The surface this antibody covered was a short run of helices and loops on a bacterial NAD(P)H-dependent oxidoreductase. It offered a tyrosine and an arginine, several acidic and polar side chains, and nonpolar spots made of proline, methionine and leucine. The structures and binding outcomes described here were all computed, and none was measured.

Target sequence: MKKILVFSTSNSKNSINQKFAKYVANLIPNIKTTLLDINDFEMPIYSIDRENTYGIHPLAHDFKKNVKGHDALIISLAEHNGAYTAAFKNIFDWISRINDGSIWYDKPILLLSTSPGPRGAKTVLNTAKVTFGLMSKGEVTPFSLPEFNKNFDTNTGITDTLLKNELDKCITNFTNSI

Starting antibody Fv: VH: EVQLVESGGGLVKPGGSLKLSCTASGFSVSSYAMSWVRQTPEKRLEWVAFISYKEGETYYPDTVKGRFTISRDNAENTLYLQMSSLKSEDTAIYYCARGNGGGLDYWGLGTTLTVSS VL: DIQMTQSPSSLSASLGGRVTITCKASQDIEKLLAWYQHKPGKGPRLLIHYAKTLAPGIPSRFSGSGSGRDYSFSISNLEPEDVATYYCLQYEDLYSFGAGTKLELK

Here is the predicted structure of the unmutated complex.
Amino acid sequence: MKKILVFSTSNSKNSINQKFAKYVANLIPNIKTTLLDINDFEMPIYSIDRENTYGIHPLAHDFKKNVKGHDALIISLAEHNGAYTAAFKNIFDWISRINDGSIWYDKPILLLSTSPGPRGAKTVLNTAKVTFGLMSKGEVTPFSLPEFNKNFDTNTGITDTLLKNELDKCITNFTNSI
Amino acid sequence: EVQLVESGGGLVKPGGSLKLSCTASGFSVSSYAMSWVRQTPEKRLEWVAFISYKEGETYYPDTVKGRFTISRDNAENTLYLQMSSLKSEDTAIYYCARGNGGGLDYWGLGTTLTVSS
Amino acid sequence: DIQMTQSPSSLSASLGGRVTITCKASQDIEKLLAWYQHKPGKGPRLLIHYAKTLAPGIPSRFSGSGSGRDYSFSISNLEPEDVATYYCLQYEDLYSFGAGTKLELK
């Protein structure tokens, strides 16, 4: 049975990106899902001086071990000021210093984003698609859900038929890449 | 399995010198920040020497600066603490400890230094 | 130097009970705080790092919290093996330890 690591890059307890990532993971049959909370990986802000003095933070190693122990990833990106959240960027910076394989171990990634606004966090999604494609060989399948409050219902999921059909195609492409 | 084994403790007169050793297994001493920490008879823990991860820079608290020197031998996978001008207040159990960005994750069992006339 | 004020210096509690130990730093240490258990004849054992993160193999009845200068450590469902001395450590700027808390069973 394939194992999929699932997380949101938002550090909010009521994250719409966490709700969305969880919903998408539940659409995939015959998988074992690990829901990871990035708040369990809170670290001091990355600094070359911190690394040079004390070494790579142990939570960075733990995060990367979780990635290594799974066959694929589902990541839902929150966008802060057109970029990654500070919480995720810090994890990303710390794990990028570990030299035991590529940052995502070339695993396939279903790369999601959502926001309350019409842009659906597409700026950070496009940044991550490019960056992850350069740093890792695994296929990256992107999907953005705009206007979360309009297009998502807690009980029934995506409410817009065209968005649901697009997501289903992304899920099929992702599952075929595992 | 990570292990740290200290040795070289003993009885020394004030003004004397002693060198402690800590042999590591399960990891390389050159790949971690390493420290010596002592427990006084009053059960206080005191950091006394640090060698950094990357450049091997050394740091000491004022209480021992100039008297203690931490070093490591990568070929023997061993950490050292050279102590000189020993005082009665240096009497303690000395631990070797491995550091990373999460504090001191592994410690040895300690070796005892007694400084008395 | 960052000073760590740990309290209380000793505790007495019953099996199955709960205890709480506090450490206050002389300045903001940005959650760079660890908790250790120390028993005679052994080296200290890391329980918690980064204020609240359990070290590998540590049971969840141990917990930590805090930020800034103020930190707490708790043991719930006390067991006989929890009889020990407990120390906090700041590692924001090299190392400083709290004075320790000796835990005894009633």

Numbering runs sequentially along each chain, with VH and VL marking the binder's heavy and light variable domains. In the starting model, VH Ala33, VH Phe50 and VL Tyr95 surrounded target Tyr54, while CDR-H2 followed the neighbouring backbone. VL Tyr50 lay against target Glu42, Met43 and Pro44, and VL Glu30 and Lys31 formed salt bridges with target Arg50 and Glu42, respectively. Each mutant was built from, and compared with, the best design so far, called the template.

## Mutant 1: VL Tyr91Asp

For the VL Tyr91Asp mutant, the predicted strength of binding grew greatly. The tyrosine in CDR-L3 had only grazed target Tyr54. Aspartate packed against that residue and formed a salt bridge with target Arg50, while its backbone hydrogen-bonded to both. VH Tyr53 also gained contact with target Tyr54, and VL Glu30 lost its bridge to the arginine. A small acid here probably made a better-placed partner for that positive charge. This mutant became the template.

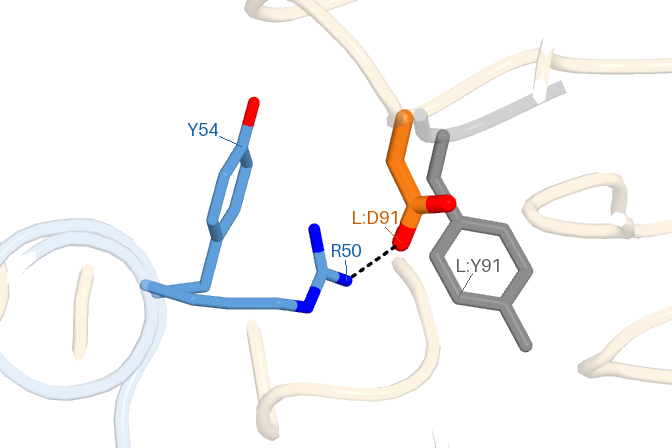
VL Tyr91Asp beside target Arg50 and Tyr54, with the old side chain gray, the new one orange and the target's residues blue. Here and below, any dashes link polar atoms that lie close in one sampled model; the text follows the consensus of the predictions, so the two can differ.

## Mutant 2: VL Thr53Trp

VL Thr53Trp appeared beneficial to predicted binding. In CDR-L2, threonine had reached only target Leu59. Tryptophan kept that contact, extended to target Asp40 and hydrogen-bonded to the backbone of target Glu42. Its broad ring and NH donor seemed well suited to this partly polar surface, and the change was kept.

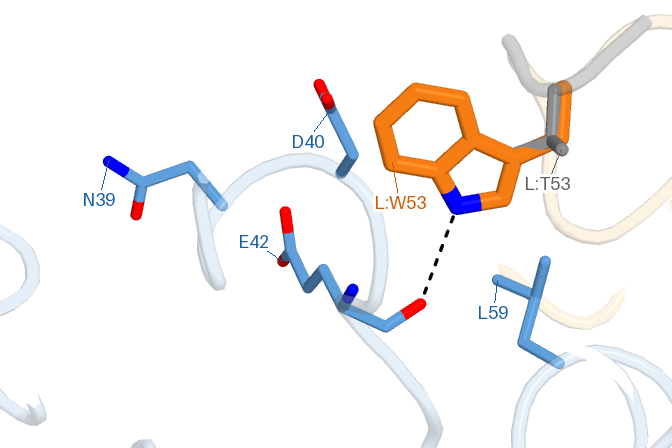
VL Thr53Trp with target Asn39, Asp40, Glu42 and Leu59.

## Mutant 3: VH Glu55Phe and VL Ala51Ser

The mutant carrying VH Glu55Phe and VL Ala51Ser was predicted to bind more avidly than the template. In CDR-H2, glutamate had made no lasting contact, and phenylalanine merely brushed target Asn52. VL position 51, in CDR-L2, had no steady partner before or after. Removing a negative charge near an acidic surface may have helped, but the contacts explained little and neither change could take the credit alone. Both were carried forward.

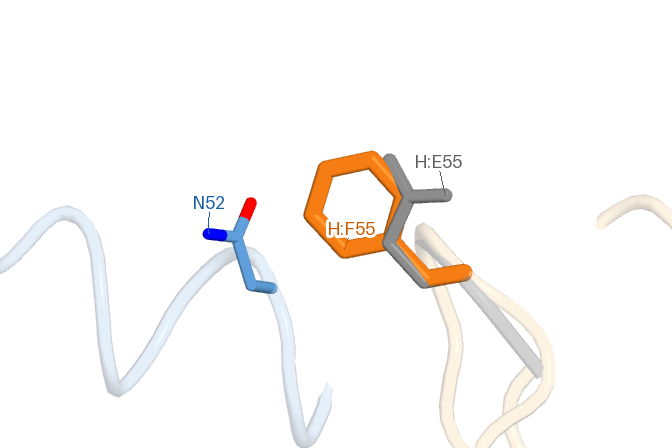
VH Glu55Phe with target Asn52.

## Mutant 4: VH Ser52Thr

Relative to the template, VH Ser52Thr was modelled as binding about the same. Serine and threonine both rested against target Thr53, so CDR-H2 apparently had room for the extra methyl group without profiting from it. The template kept serine.

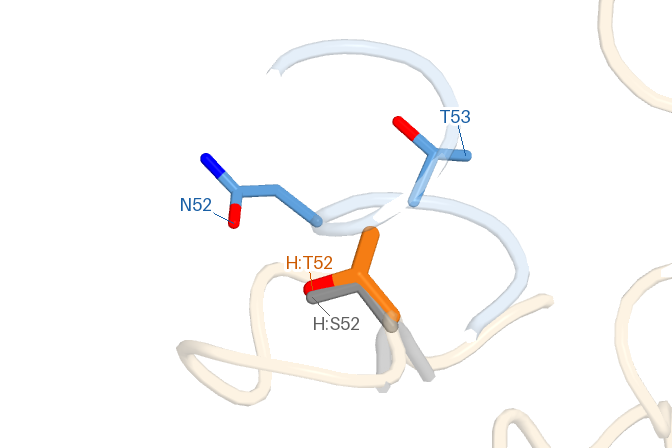
VH Ser52Thr with target Asn52 and Thr53.

## Mutant 5: VH Phe55Met and VL Leu94Thr

With VH Phe55Met and VL Leu94Thr, the complex was predicted to form far less readily. Methionine lost the light touch on target Asn52. In CDR-L3, threonine only skimmed target Tyr54, where leucine's backbone had made a hydrogen bond. Target Arg50 also left VL Leu32 and paired with VL Glu30 again. The missing hydrogen bond was a plausible cause, though the changes were not tested separately. Neither was kept.

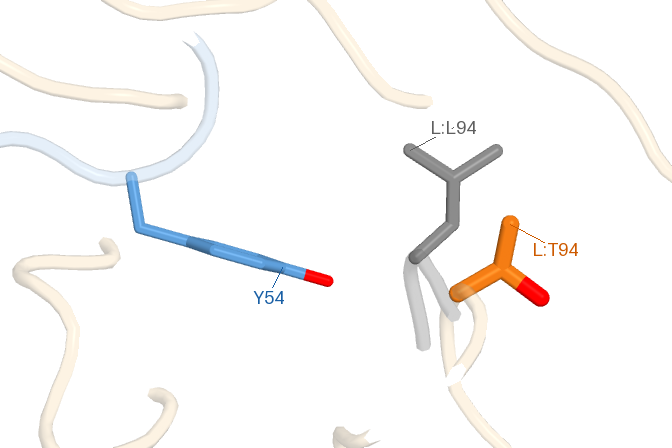
VL Leu94Thr with target Tyr54.

## Mutant 6: VH Phe50Trp

Given VH Phe50Trp, the mutant was expected to fall far short of the template in binding. Phenylalanine had packed against target Thr53 and Tyr54, but the tryptophan version could not be placed reliably on the target. The larger ring may have crowded this part of CDR-H2, although no dependable contacts were available to confirm that. Phenylalanine stayed.

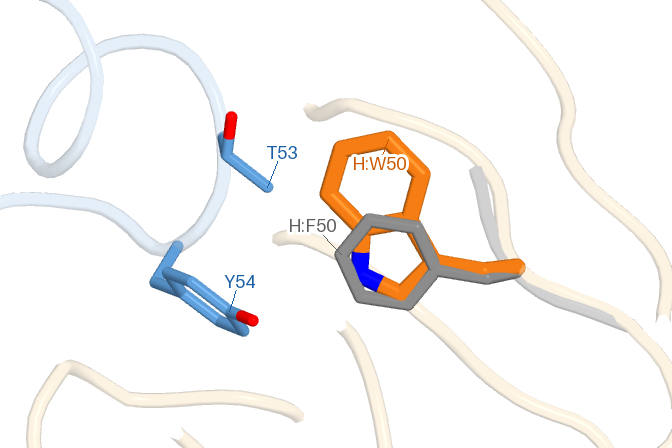
VH Phe50Trp laid onto the earlier design's pose, with target Thr53 and Tyr54.

## Mutant 7: VH Gly99Ser

For the VH Gly99Ser mutant, computed binding strength shrank sharply. The CDR-H3 glycine had scarcely met target Tyr54. Serine added a hydrogen bond to that residue's backbone, while VL Trp53 stopped packing against target Glu42. These contacts did not readily explain so large a drop; perhaps the loop needed glycine's conformational freedom. The change was discarded.

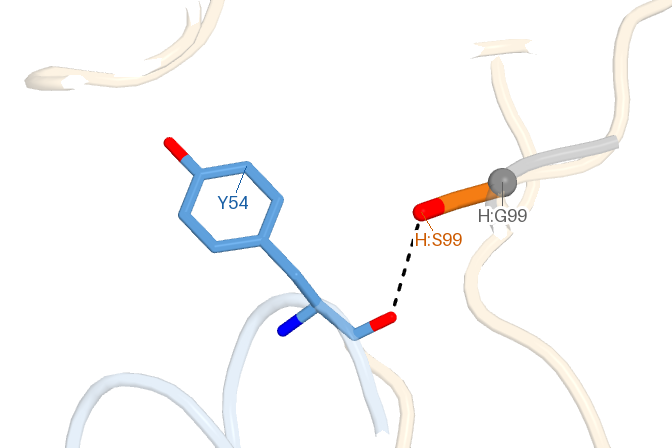
VH Gly99Ser with target Tyr54.

## Mutant 8: VL Lys31Tyr and Leu32Ile

Together, VL Lys31Tyr and Leu32Ile appeared highly detrimental to modelled binding. In CDR-L1, lysine had paired with target Glu42, and leucine had lain against target Pro44 and Arg50. The mutant gave no trustworthy bound structure. Tyrosine lacks the charge for a salt bridge and isoleucine branches closer to the backbone, so either could have contributed. The template stood.

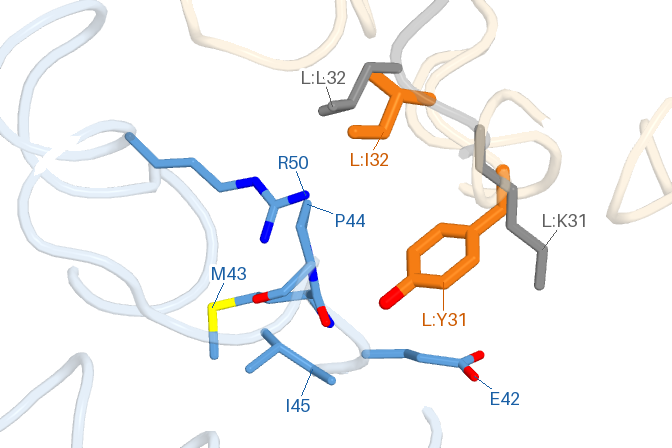
VL Lys31Tyr and Leu32Ile with target Glu42, Met43, Pro44, Ile45 and Arg50.

## Mutant 9: VH Tyr53Glu

The VH Tyr53Glu mutant was predicted to bind far less avidly than the template. This CDR-H2 tyrosine had spread across target Glu51, Asn52, Tyr54 and Gly55, with backbone-to-backbone hydrogen bonds to target Asn52 and Thr53. With glutamate, the binder's placement became uncertain. Losing the ring probably cost packing, and the new charge may have repelled target Glu51. Tyrosine was retained.

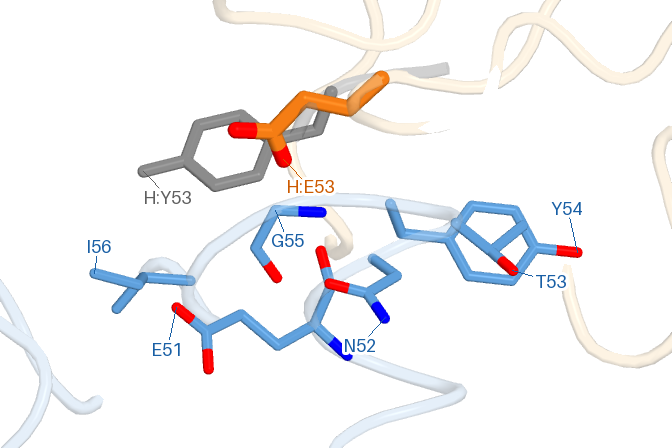
VH Tyr53Glu with the target stretch from Glu51 to Ile56.

## Mutant 10: VL Asp91Glu and Tyr95Asn

Relative to the template, VL Asp91Glu with Tyr95Asn was computed to bind worse. Glutamate kept the backbone hydrogen bond to target Tyr54 but lost aspartate's links to target Arg50, which returned to VL Glu30. Asparagine gave up tyrosine's packing against target Tyr54, and VH Gly101 lost its hydrogen bond there too. The longer acid, the missing ring or both may have loosened CDR-L3's fit. Neither change was kept.

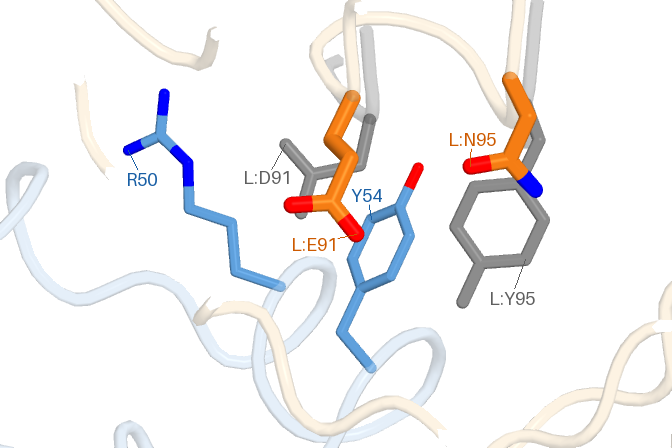
VL Asp91Glu and Tyr95Asn with target Arg50 and Tyr54.

## Mutant 11: VL Leu94Tyr

VL Leu94Tyr appeared essentially inconsequential for predicted binding. Both residues hydrogen-bonded to target Tyr54 through their backbone, which probably explained why such different side chains were interchangeable. Leucine remained in the template.

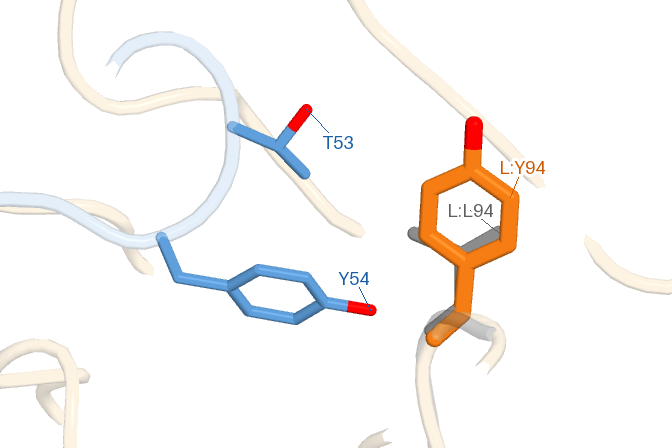
VL Leu94Tyr with target Thr53 and Tyr54.

## Mutant 12: VH Asn100Ser and VL Leu32Gly

After VH Asn100Ser and VL Leu32Gly, the complex was expected to form less readily. Asparagine in CDR-H3 had packed against target Pro58, whereas serine only grazed it and target Tyr54. Glycine lost leucine's contacts with target Pro44 and Arg50, and VL Asp91 lost its hydrogen bond to target Tyr54. New salt bridges from VL Glu30 and Glu92 to target Arg50 apparently did not make up for these losses. Both changes were dropped.

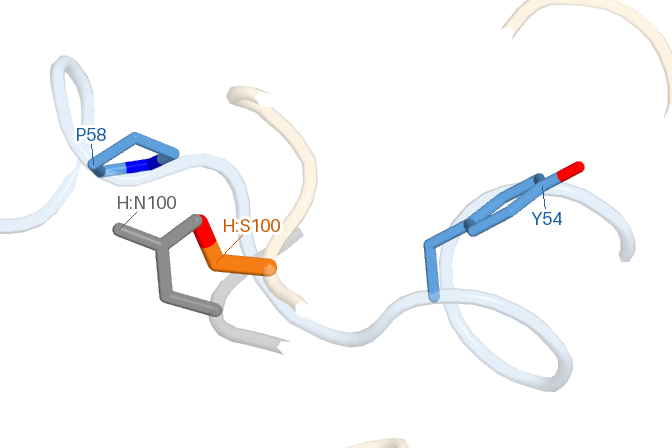
VH Asn100Ser with target Tyr54 and Pro58.

## Mutant 13: VH Gly99Leu

Given VH Gly99Leu, the mutant was expected to fall short of the template in binding. Leucine pressed against target Tyr54, which glycine had hardly reached, but VH Ala33 and VL Tyr95 lost their hold on it. Bulk alone could not explain this position, since the smaller serine had suffered a larger drop. Both results suggested that adding a side chain disturbed the loop or its surroundings, and glycine stayed.

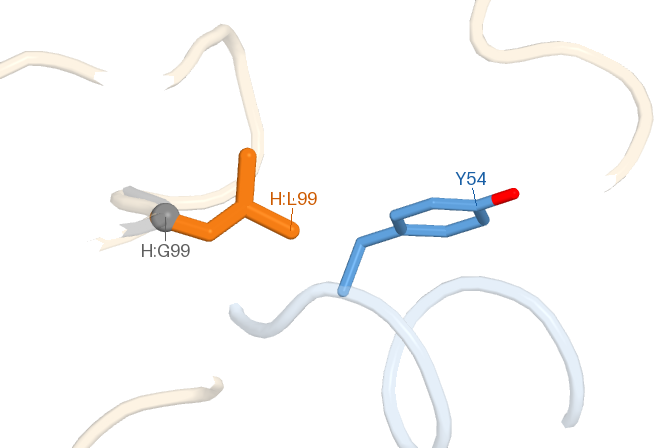
VH Gly99Leu with target Tyr54.

## Mutant 14: VH Phe50Gln and VL Leu94Phe

For the mutant with VH Phe50Gln and VL Leu94Phe, predicted binding strength fell steeply. Glutamine traded packing against target Thr53 and Tyr54 for a hydrogen bond to the threonine's backbone. VL Phe94 kept the backbone bond to target Tyr54 and added contact with target Thr53. Meanwhile, VH Ser52 and Tyr53 lost their links to that threonine, and VH Lys54 came near the like charge of target Arg97. Losing the VH ring may have shifted CDR-H2, though neither change was isolated. The template was unchanged.

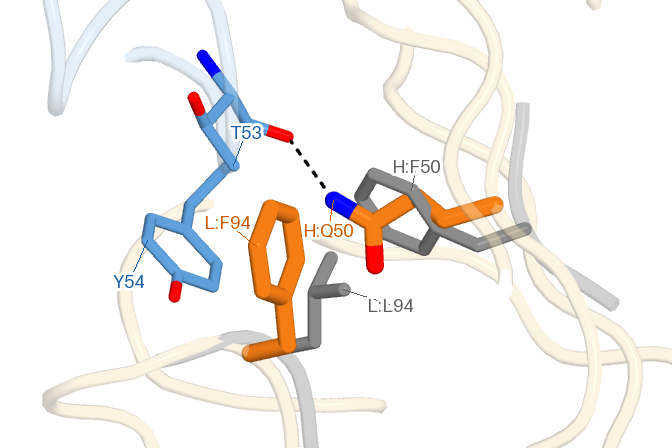
VH Phe50Gln and VL Leu94Phe with target Thr53 and Tyr54.

## The design and its lessons

The best design was mutant 3, carrying VH Glu55Phe with VL Ala51Ser, Thr53Trp and Tyr91Asp. It was predicted to bind far better than the starting antibody, with a confidently modelled interface.

Final sequence: VH: EVQLVESGGGLVKPGGSLKLSCTASGFSVSSYAMSWVRQTPEKRLEWVAFISYKFGETYYPDTVKGRFTISRDNAENTLYLQMSSLKSEDTAIYYCARGNGGGLDYWGLGTTLTVSS VL: DIQMTQSPSSLSASLGGRVTITCKASQDIEKLLAWYQHKPGKGPRLLIHYSKWLAPGIPSRFSGSGSGRDYSFSISNLEPEDVATYYCLQDEDLYSFGAGTKLELK

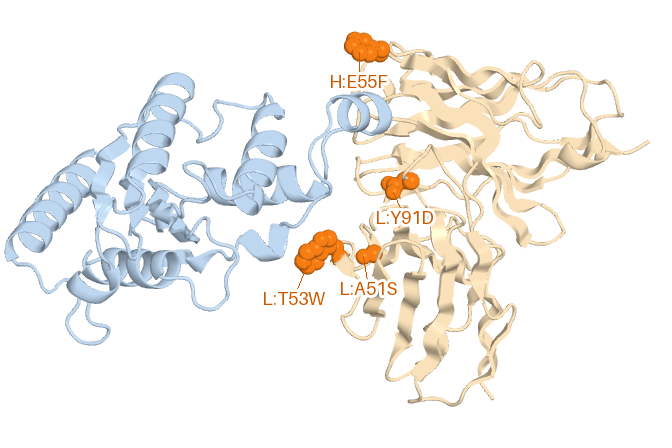
The whole final complex, with the target pale blue, the binder pale orange and side chains that differ from the start as orange spheres.

The predictions favored a binder that enclosed target Tyr54 with VH Ala33 and the aromatic rings of VH Phe50, VH Tyr53 and VL Tyr95, supported by backbone hydrogen bonds from VH Gly101 and VL positions 91 and 94. Target Arg50 was best served by a short acid at VL 91, with VL Leu32 alongside. Around target Glu42, the favored design placed tryptophan at VL 53, tyrosine at VL 50 and lysines at VL 31 and 52.

Threonine at VH 52 and tyrosine at VL 94 were tolerated without gain. The predictions argued against enlarging VH Phe50, making VH Tyr53 acidic or replacing VH Gly99 and, on the weaker evidence of paired changes, against trimming the side chains that packed against target Pro44, Tyr54 and Pro58. An added hydrogen bond or salt bridge was no guarantee of better predicted binding when existing packing was lost.